The target is a bacterial type II toxin-antitoxin system toxin of the RelE/ParE family.

Target sequence: MRILDAMYELRFDKNAENVYKKVEVNLVRRLNRCFEHLRENLYSHPNLKRLSGTLSGLYRCRVGDWRVIYEVVESEQVVNILQIVHRGSAYR

Starting nanobody, numbered sequentially along the chain: QVQLQESGGGLVQPGGSLRLSCAASGSISEILKYGWYRQPPGKQREWVATISASGTTDYADSVKGRFAISRDNAKNTVYLQMNDLKPEDTAVYYCNAVTLYGESWGQGTQVTVSS

Predicted structure:
């Protein structure tokens, strides 16, 4: 059965896919709920944020202590998942 | 840290072409997008082109149709193909990479378009 409304296709950058494959099953379930929301209601969730400054054109979805960084290609109705990162990591 | 090294600049006649390269190293998995900027003599640095990690491109109006940004993920290298070069394109060209925590810049490569 095909959903006929503006449902987005998700594509994963290699690095995001690698993280997704390595995280524990409970996080996978929570990430999948975020991804379903992106497919259906892209702009309307309180955990979603449009980034600004040098990150302009990108979006962030919070999933607990994790962040999903993505971009939207409206002409193709595609959401490119670029990174899945833990907030508590020692990023410099 | 992300390190960037540009190459491919030089002296070229109007109407000529050059291809700039930007080799990325270090924490390259953190890069969300790459860009090319340029600084003409005596002027402020200006944006030229952007390519996202997924390959989406965008260009300044002044270079559309003449310049093309691309990337080779296997080599961690971003390119700027510059065609139909004009004296106005004379500048130091900088490669830029953006992460969640900031941006990194190369040292720049000089492009001079002169007869």
């Amino acid at each position: 059965m095909r959903i006929l409304d503006a449902m987005y296709e998700l594509r994963f950058d290699k690095n995001a896919e690698n993280v997704y494959k390595k995280v524990e099953v409970n996080l996978v379930r929570r990430l999948n709920r975020c991804f379903e929301h992106l497919r259906e209601n892209l702009y309307s969730h309180p955990n979603l944020k449009r980034l600004s400054g040098t990150l302009s054109g990108l979006y962030r979805c919070r999933v607990g202590d994790w962040r999903v960084i993505y971009e939207v290609v409206e002409s193709e109705q595609v959401v490119n998942i670029l990174q899945i990162v833990h907030r508590g990591s020692a990023y410099r | 840290q992300v390190q960037l090294q540009e190459s491919g600049g030089g002296l070229v006649q109007p109407g000529g072409s050059l291809r700039l390269s930007c080799a990325a190293s270090g924490s390259i998995s953190e890069i969300l997008k790459y860009g090319w900027y340029r600084q003409p003599p005596g002027k402020q640095r200006e944006w030229v082109a952007t390519i996202s990690a997924s390959g989406t491109t965008d260009y300044a109006d002044s270079v559309k149709g003449r310049f093309a940004i691309s990337r080779d993920n296997a080599k961690n290298t971003v390119y700027l193909q510059m065609n139909d070069l004009k004296p106005e394109d004379t500048a130091v060209y900088y490669c830029n990479a953006v992460t969640l925590y900031g941006e990194s810049w190369g040292q720049g490569t000089q492009v001079t378009v002169s007869s």

All structures and effects here are computed rather than measured, with each effect drawn from a comparison of predicted interfaces.

## L32Y in CDR1

Predicted affinity decreases with L32Y relative to the starting design, which serves as the current lead. Binder L32 packs against target L58, I69, L82 and Q83, a mostly aliphatic patch. The tyrosine variant has no reliable pose to inspect, but an aromatic ring is plausibly too bulky for a site that suits leucine.

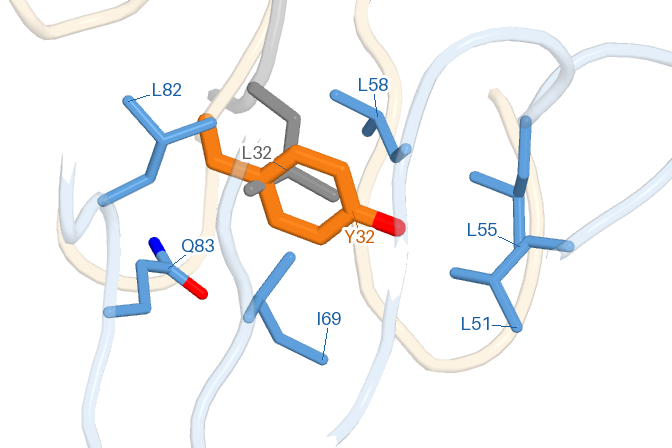
L32Y is shown with the old side chain in gray, the new one in orange and target residues, including L58, I69, L82 and Q83, in blue. Only one of the repeated predictions is pictured each time, with dashes for its possible hydrogen bonds; the discussion ignores those that don't recur across predictions.

## I31H in CDR1

Swapped into the current lead, I31H impairs predicted binding. Binder I31 only grazes target Q83, and the histidine variant cannot be placed with confidence. So marginal a contact does not explain the loss.

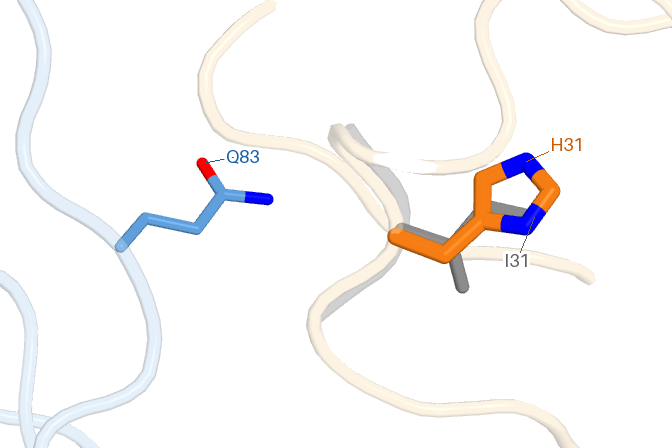
I31H is shown beside target Q83.

## E103Y in CDR3

All told, the E103Y variant is expected to bind more weakly. Binder E103 makes only glancing contact with target T54. Trading its carboxylate for an aromatic ring leaves the modelled pose uncertain, for no reason evident in the contacts.

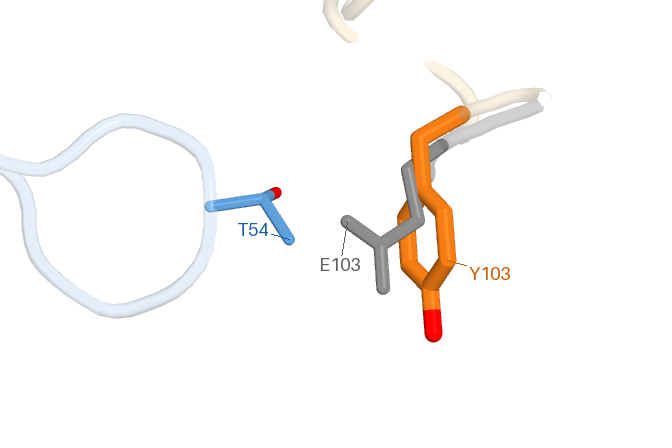
E103Y is shown beside target T54.

## L100F in CDR3

The L100F mutation greatly helps predicted binding and is carried forward. Binder L100 packs only on target I69, whereas phenylalanine covers R67, I69 and V85, all on the target's strands. The broad ring probably suits this surface of branched side chains and an arginine's aliphatic stem.

Binder Y101 also gains a hydrogen bond to the backbone of target H86. Target Q83 loses its backbone hydrogen bond with binder E30 and its packing with binder L32.

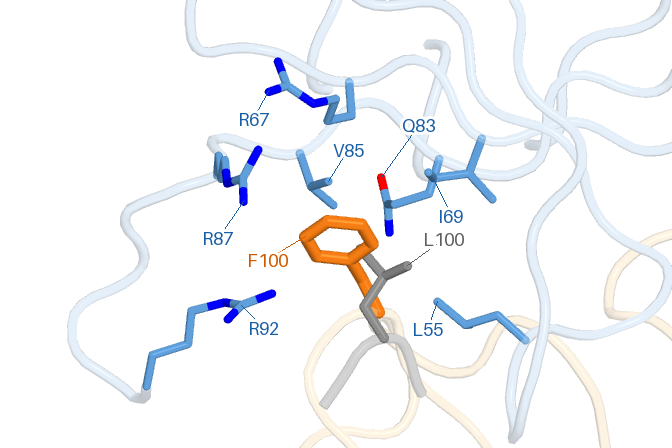
L100F is shown among target residues including R67, I69 and V85.

## Y101L in CDR3

The Y101L variant is predicted to bind much less strongly than the current lead, which now carries F100. Besides bonding to the target H86 backbone, binder Y101 packs against target S89 and R92. Leucine has neither the ring nor the hydroxyl, and no dependable pose emerges, so hydrophobicity alone seems insufficient.

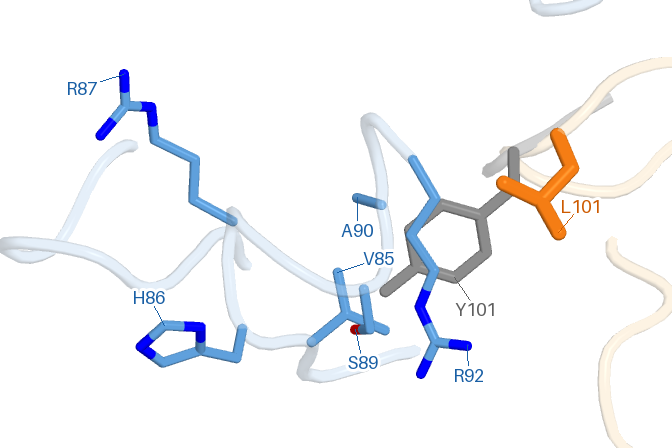
Y101L is shown near target H86, S89 and R92.

## Y101N in CDR3

Binding-wise, the Y101N variant is severely impaired in the prediction. Its placement on the target is unresolved. Asparagine can form hydrogen bonds, but is probably too short to reproduce tyrosine's bond to target H86 and its packing on S89 and R92.

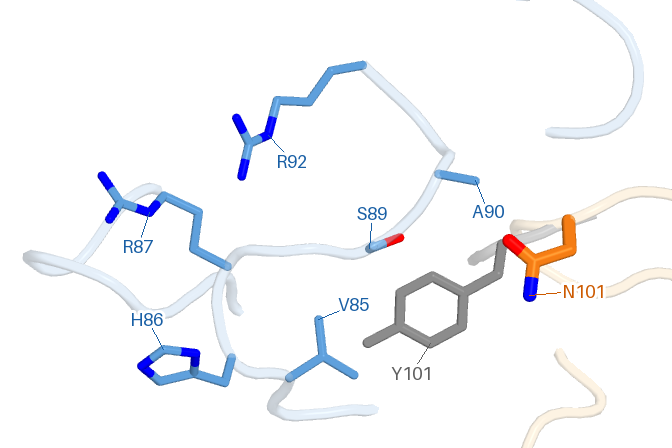
Y101N is shown near target H86, S89 and R92.

## Y101F in CDR3

Computed affinity falls with Y101F, though less than with leucine or asparagine. The phenylalanine packs on target R87 and S89, but the H86 backbone bond and R92 packing are gone. Since only the hydroxyl is removed, the comparison suggests that the ring provides part of tyrosine's value and the hydroxyl adds to it.

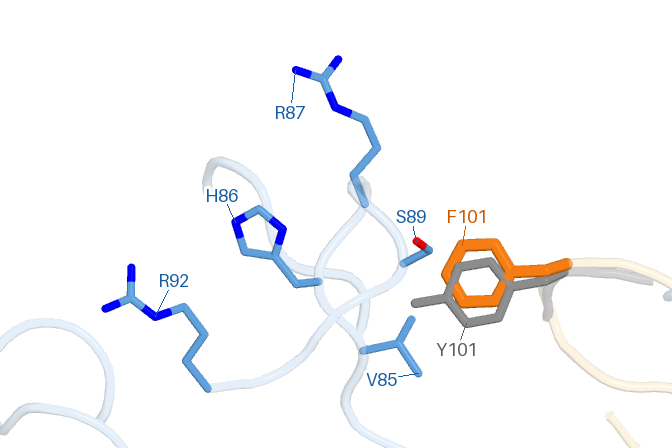
Y101F is shown near target H86, R87, S89 and R92.

## S52H in CDR2

Introduced into the current lead, S52H sharply weakens modelled binding. Binder S52 hydrogen bonds to target E71, a natural pairing of hydroxyl and carboxylate. The histidine variant has no trustworthy pose, perhaps because its ring cannot fit where the small serine makes that bond.

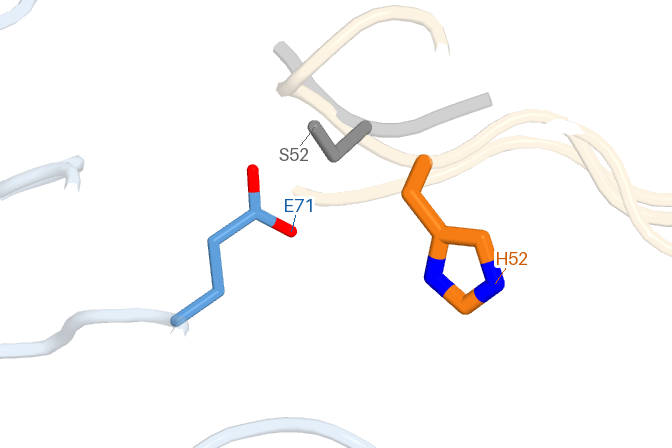
S52H is shown beside target E71.

## S54G in CDR2

Overall, the S54G variant is predicted to bind far more strongly, and it becomes the current lead. Binder S54 hydrogen bonds to target E71 and N80 and packs on N80, while glycine only brushes E71, N80 and L82. Elsewhere, binder K33 gains packing on target L55.

The lost bonds make this gain hard to explain from contacts alone. Removing the side chain may relieve crowding or let the loop adopt a more favorable backbone shape.

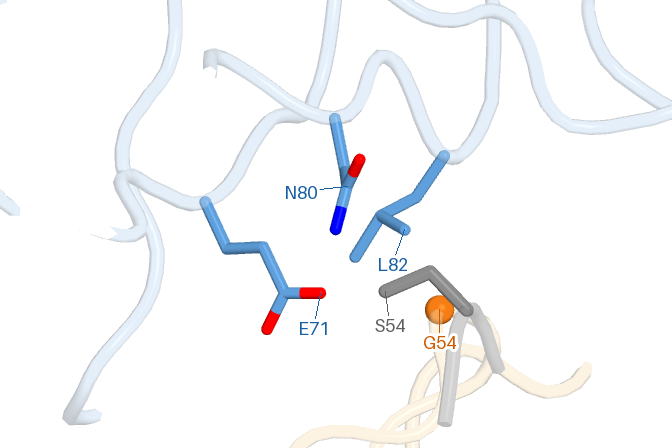
S54G is shown near target E71, N80 and L82.

## A53I in CDR2

The A53I mutation is roughly neutral for predicted binding and is not kept. Isoleucine turns binder A53's faint contact with target D13 and L82 into real packing. However, binder K33 and V98 both lose their packing on target L55, which may cancel the local gain.

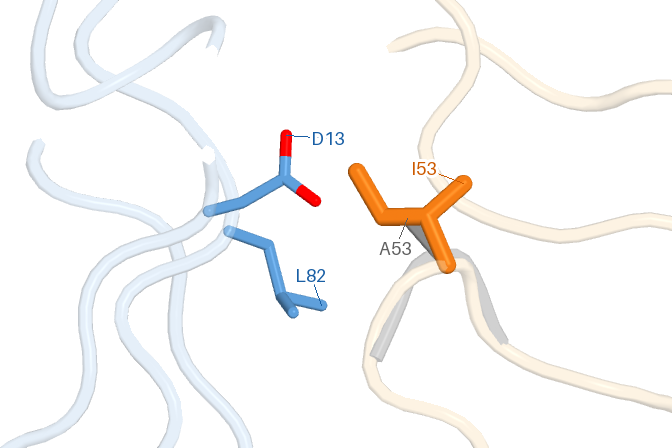
A53I is shown beside target D13 and L82.

## Y101W in CDR3

The Y101W variant is expected to bind less strongly than the current lead, which carries G54 and F100. Here binder Y101 bonds to the target H86 backbone and packs on R92. Tryptophan instead packs on target R87 and A90 without that bond, and binder F100 loses a contact it has with R87 in this lead. As with phenylalanine, an aromatic ring seems to be only a partial substitute.

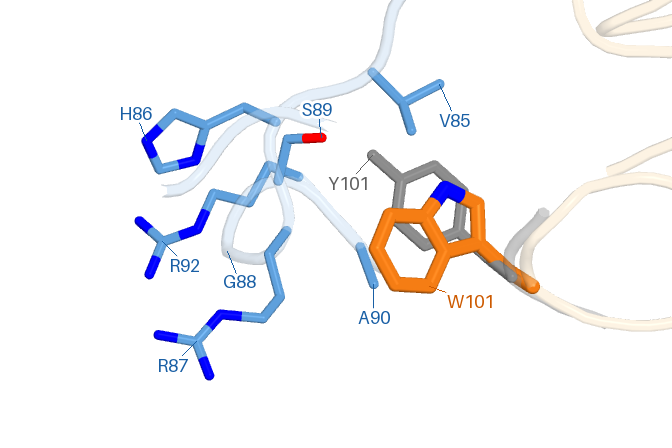
Y101W is shown near target H86, R87, A90 and R92.

## G54V in CDR2

In predicted binding, the G54V variant is heavily impaired. Binder G54 lies lightly against target E71, N80 and L82, and with valine the complex cannot be modelled confidently. Glycine outperforms both serine and valine, which suggests that this position has little room or needs glycine's backbone freedom.

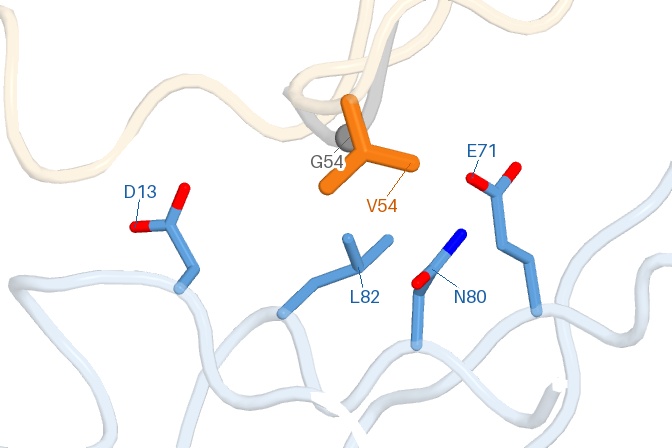
G54V is shown near target E71, N80 and L82.

## S52N in CDR2

Modelled affinity drops steeply with S52N. Asparagine could in principle replace binder S52's hydrogen bond to target E71, yet the variant finds no convincing pose. Together with histidine, this implies that serine's size and geometry matter as well as its polarity.

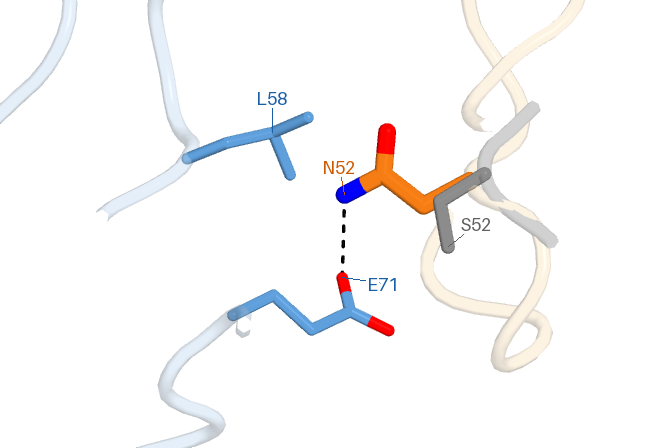
S52N is shown near target L58 and E71.

## Y101M in CDR3

Placed in the current lead, Y101M greatly reduces predicted binding. Methionine scarcely reaches target S89 and A90, giving up tyrosine's H86 bond and R92 packing. Binder E30 loses its salt bridge with target R92, and binder F100 gains target L55 but loses R67 and R87. The tyrosine therefore appears to support neighboring contacts too, a role the flexible methionine does not fill.

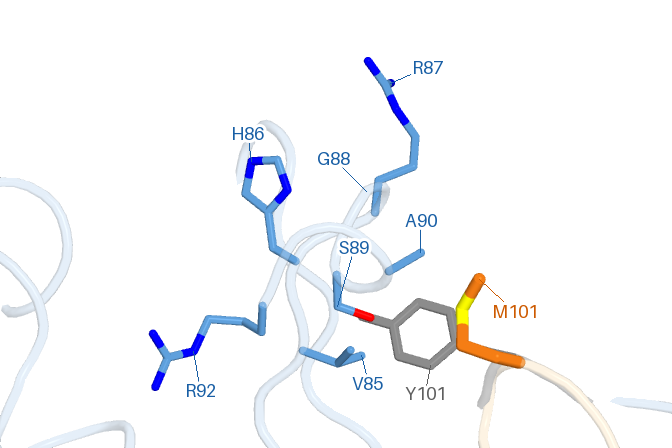
Y101M is shown near target H86, S89, A90 and R92.

## V98A in CDR3

On balance, the V98A variant is predicted to bind more strongly, and the mutation is kept. Alanine packs on target T54 and L55 just as valine does, so the differences lie nearby. Binder L32 gains packing on target L55, binder K33 gains packing on target L58, and binder E103 forms a hydrogen bond to target T54.

In exchange, binder K33 loses its bond to the target T54 backbone, and binder F100 loses target R87. The smaller side chain may let this target loop settle more closely against the binder.

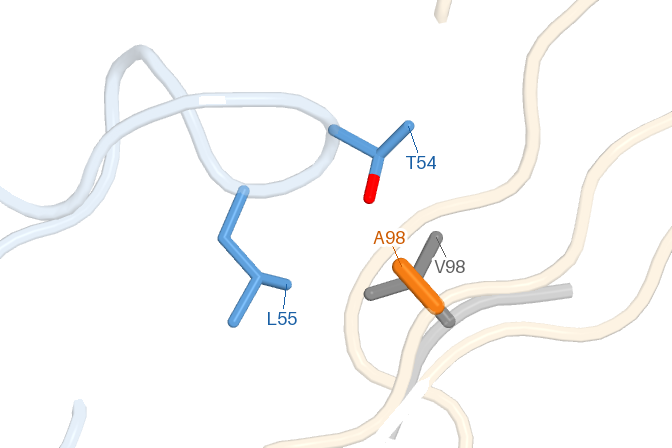
V98A is shown beside target T54 and L55.

## L32W in CDR1

The L32W mutation badly hurts predicted binding. In the current lead, now including A98, binder L32 packs on target L55, I69, L82 and Q83. Tryptophan, like tyrosine, leaves the pose in doubt, consistent with a snug site that cannot accept a large ring.

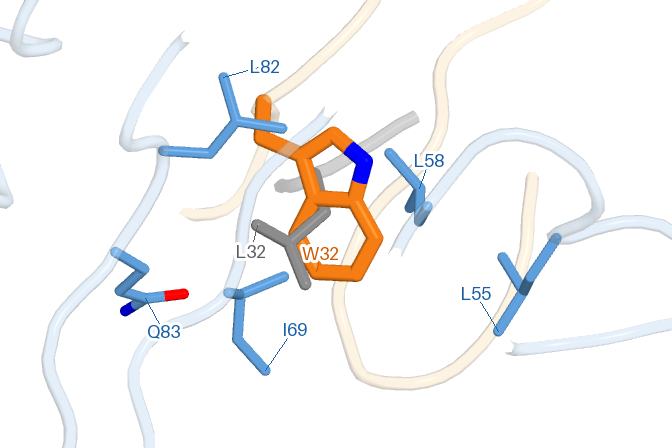
L32W is shown among target L55, L58, I69, L82 and Q83.

## The resulting design

The best design is S54G/V98A/L100F. It has a confidently modelled interface and is predicted to bind far better than the starting nanobody.

Final sequence: QVQLQESGGGLVQPGGSLRLSCAASGSISEILKYGWYRQPPGKQREWVATISAGGTTDYADSVKGRFAISRDNAKNTVYLQMNDLKPEDTAVYYCNAATFYGESWGQGTQVTVSS

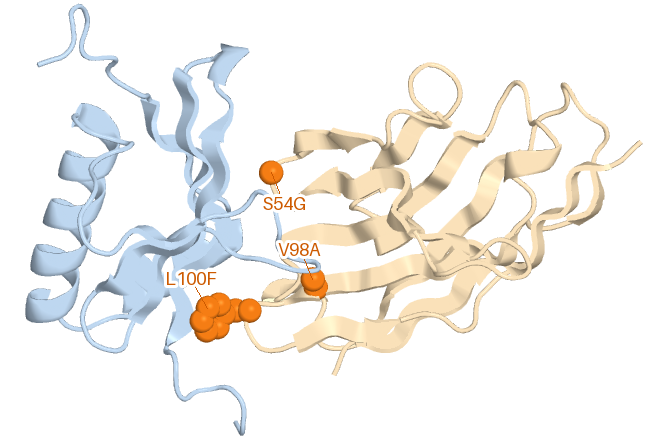
The whole complex is shown with the target in pale blue, the binder in pale orange and the S54G/V98A/L100F side chains as orange spheres.

## What the predictions favor

The predictions favor a hydrophobic center, with leucine at binder position 32 against target L55, I69, L82 and Q83, and phenylalanine at 100 over target R67, I69 and V85. Binder position 101 prefers tyrosine, which bonds to the target H86 backbone and packs on S89 and A90 in the final model. Other aromatics there cost predicted affinity, and the nonaromatic residues tried cost much more.

Small residues are favored at three binder positions: serine at 52 to bond with target E71, glycine at 54, and alanine at 98 against target T54 and L55.

Polar contacts complete the modelled interface. Binder S29 makes backbone bonds with target N15 and Q83, and binder E30 forms a salt bridge with target R92. Binder K33 bonds to the target S56 backbone while packing on L55 and L58, binder T56 bonds to target E71, and binder E103 bonds to target T54. Of these binder positions, only 103 is varied here.

The predictions argue against large aromatics at binder position 32, larger side chains at 52 and 54, histidine at 31 and tyrosine at 103. Isoleucine at 53 is tolerated but brings no predicted gain.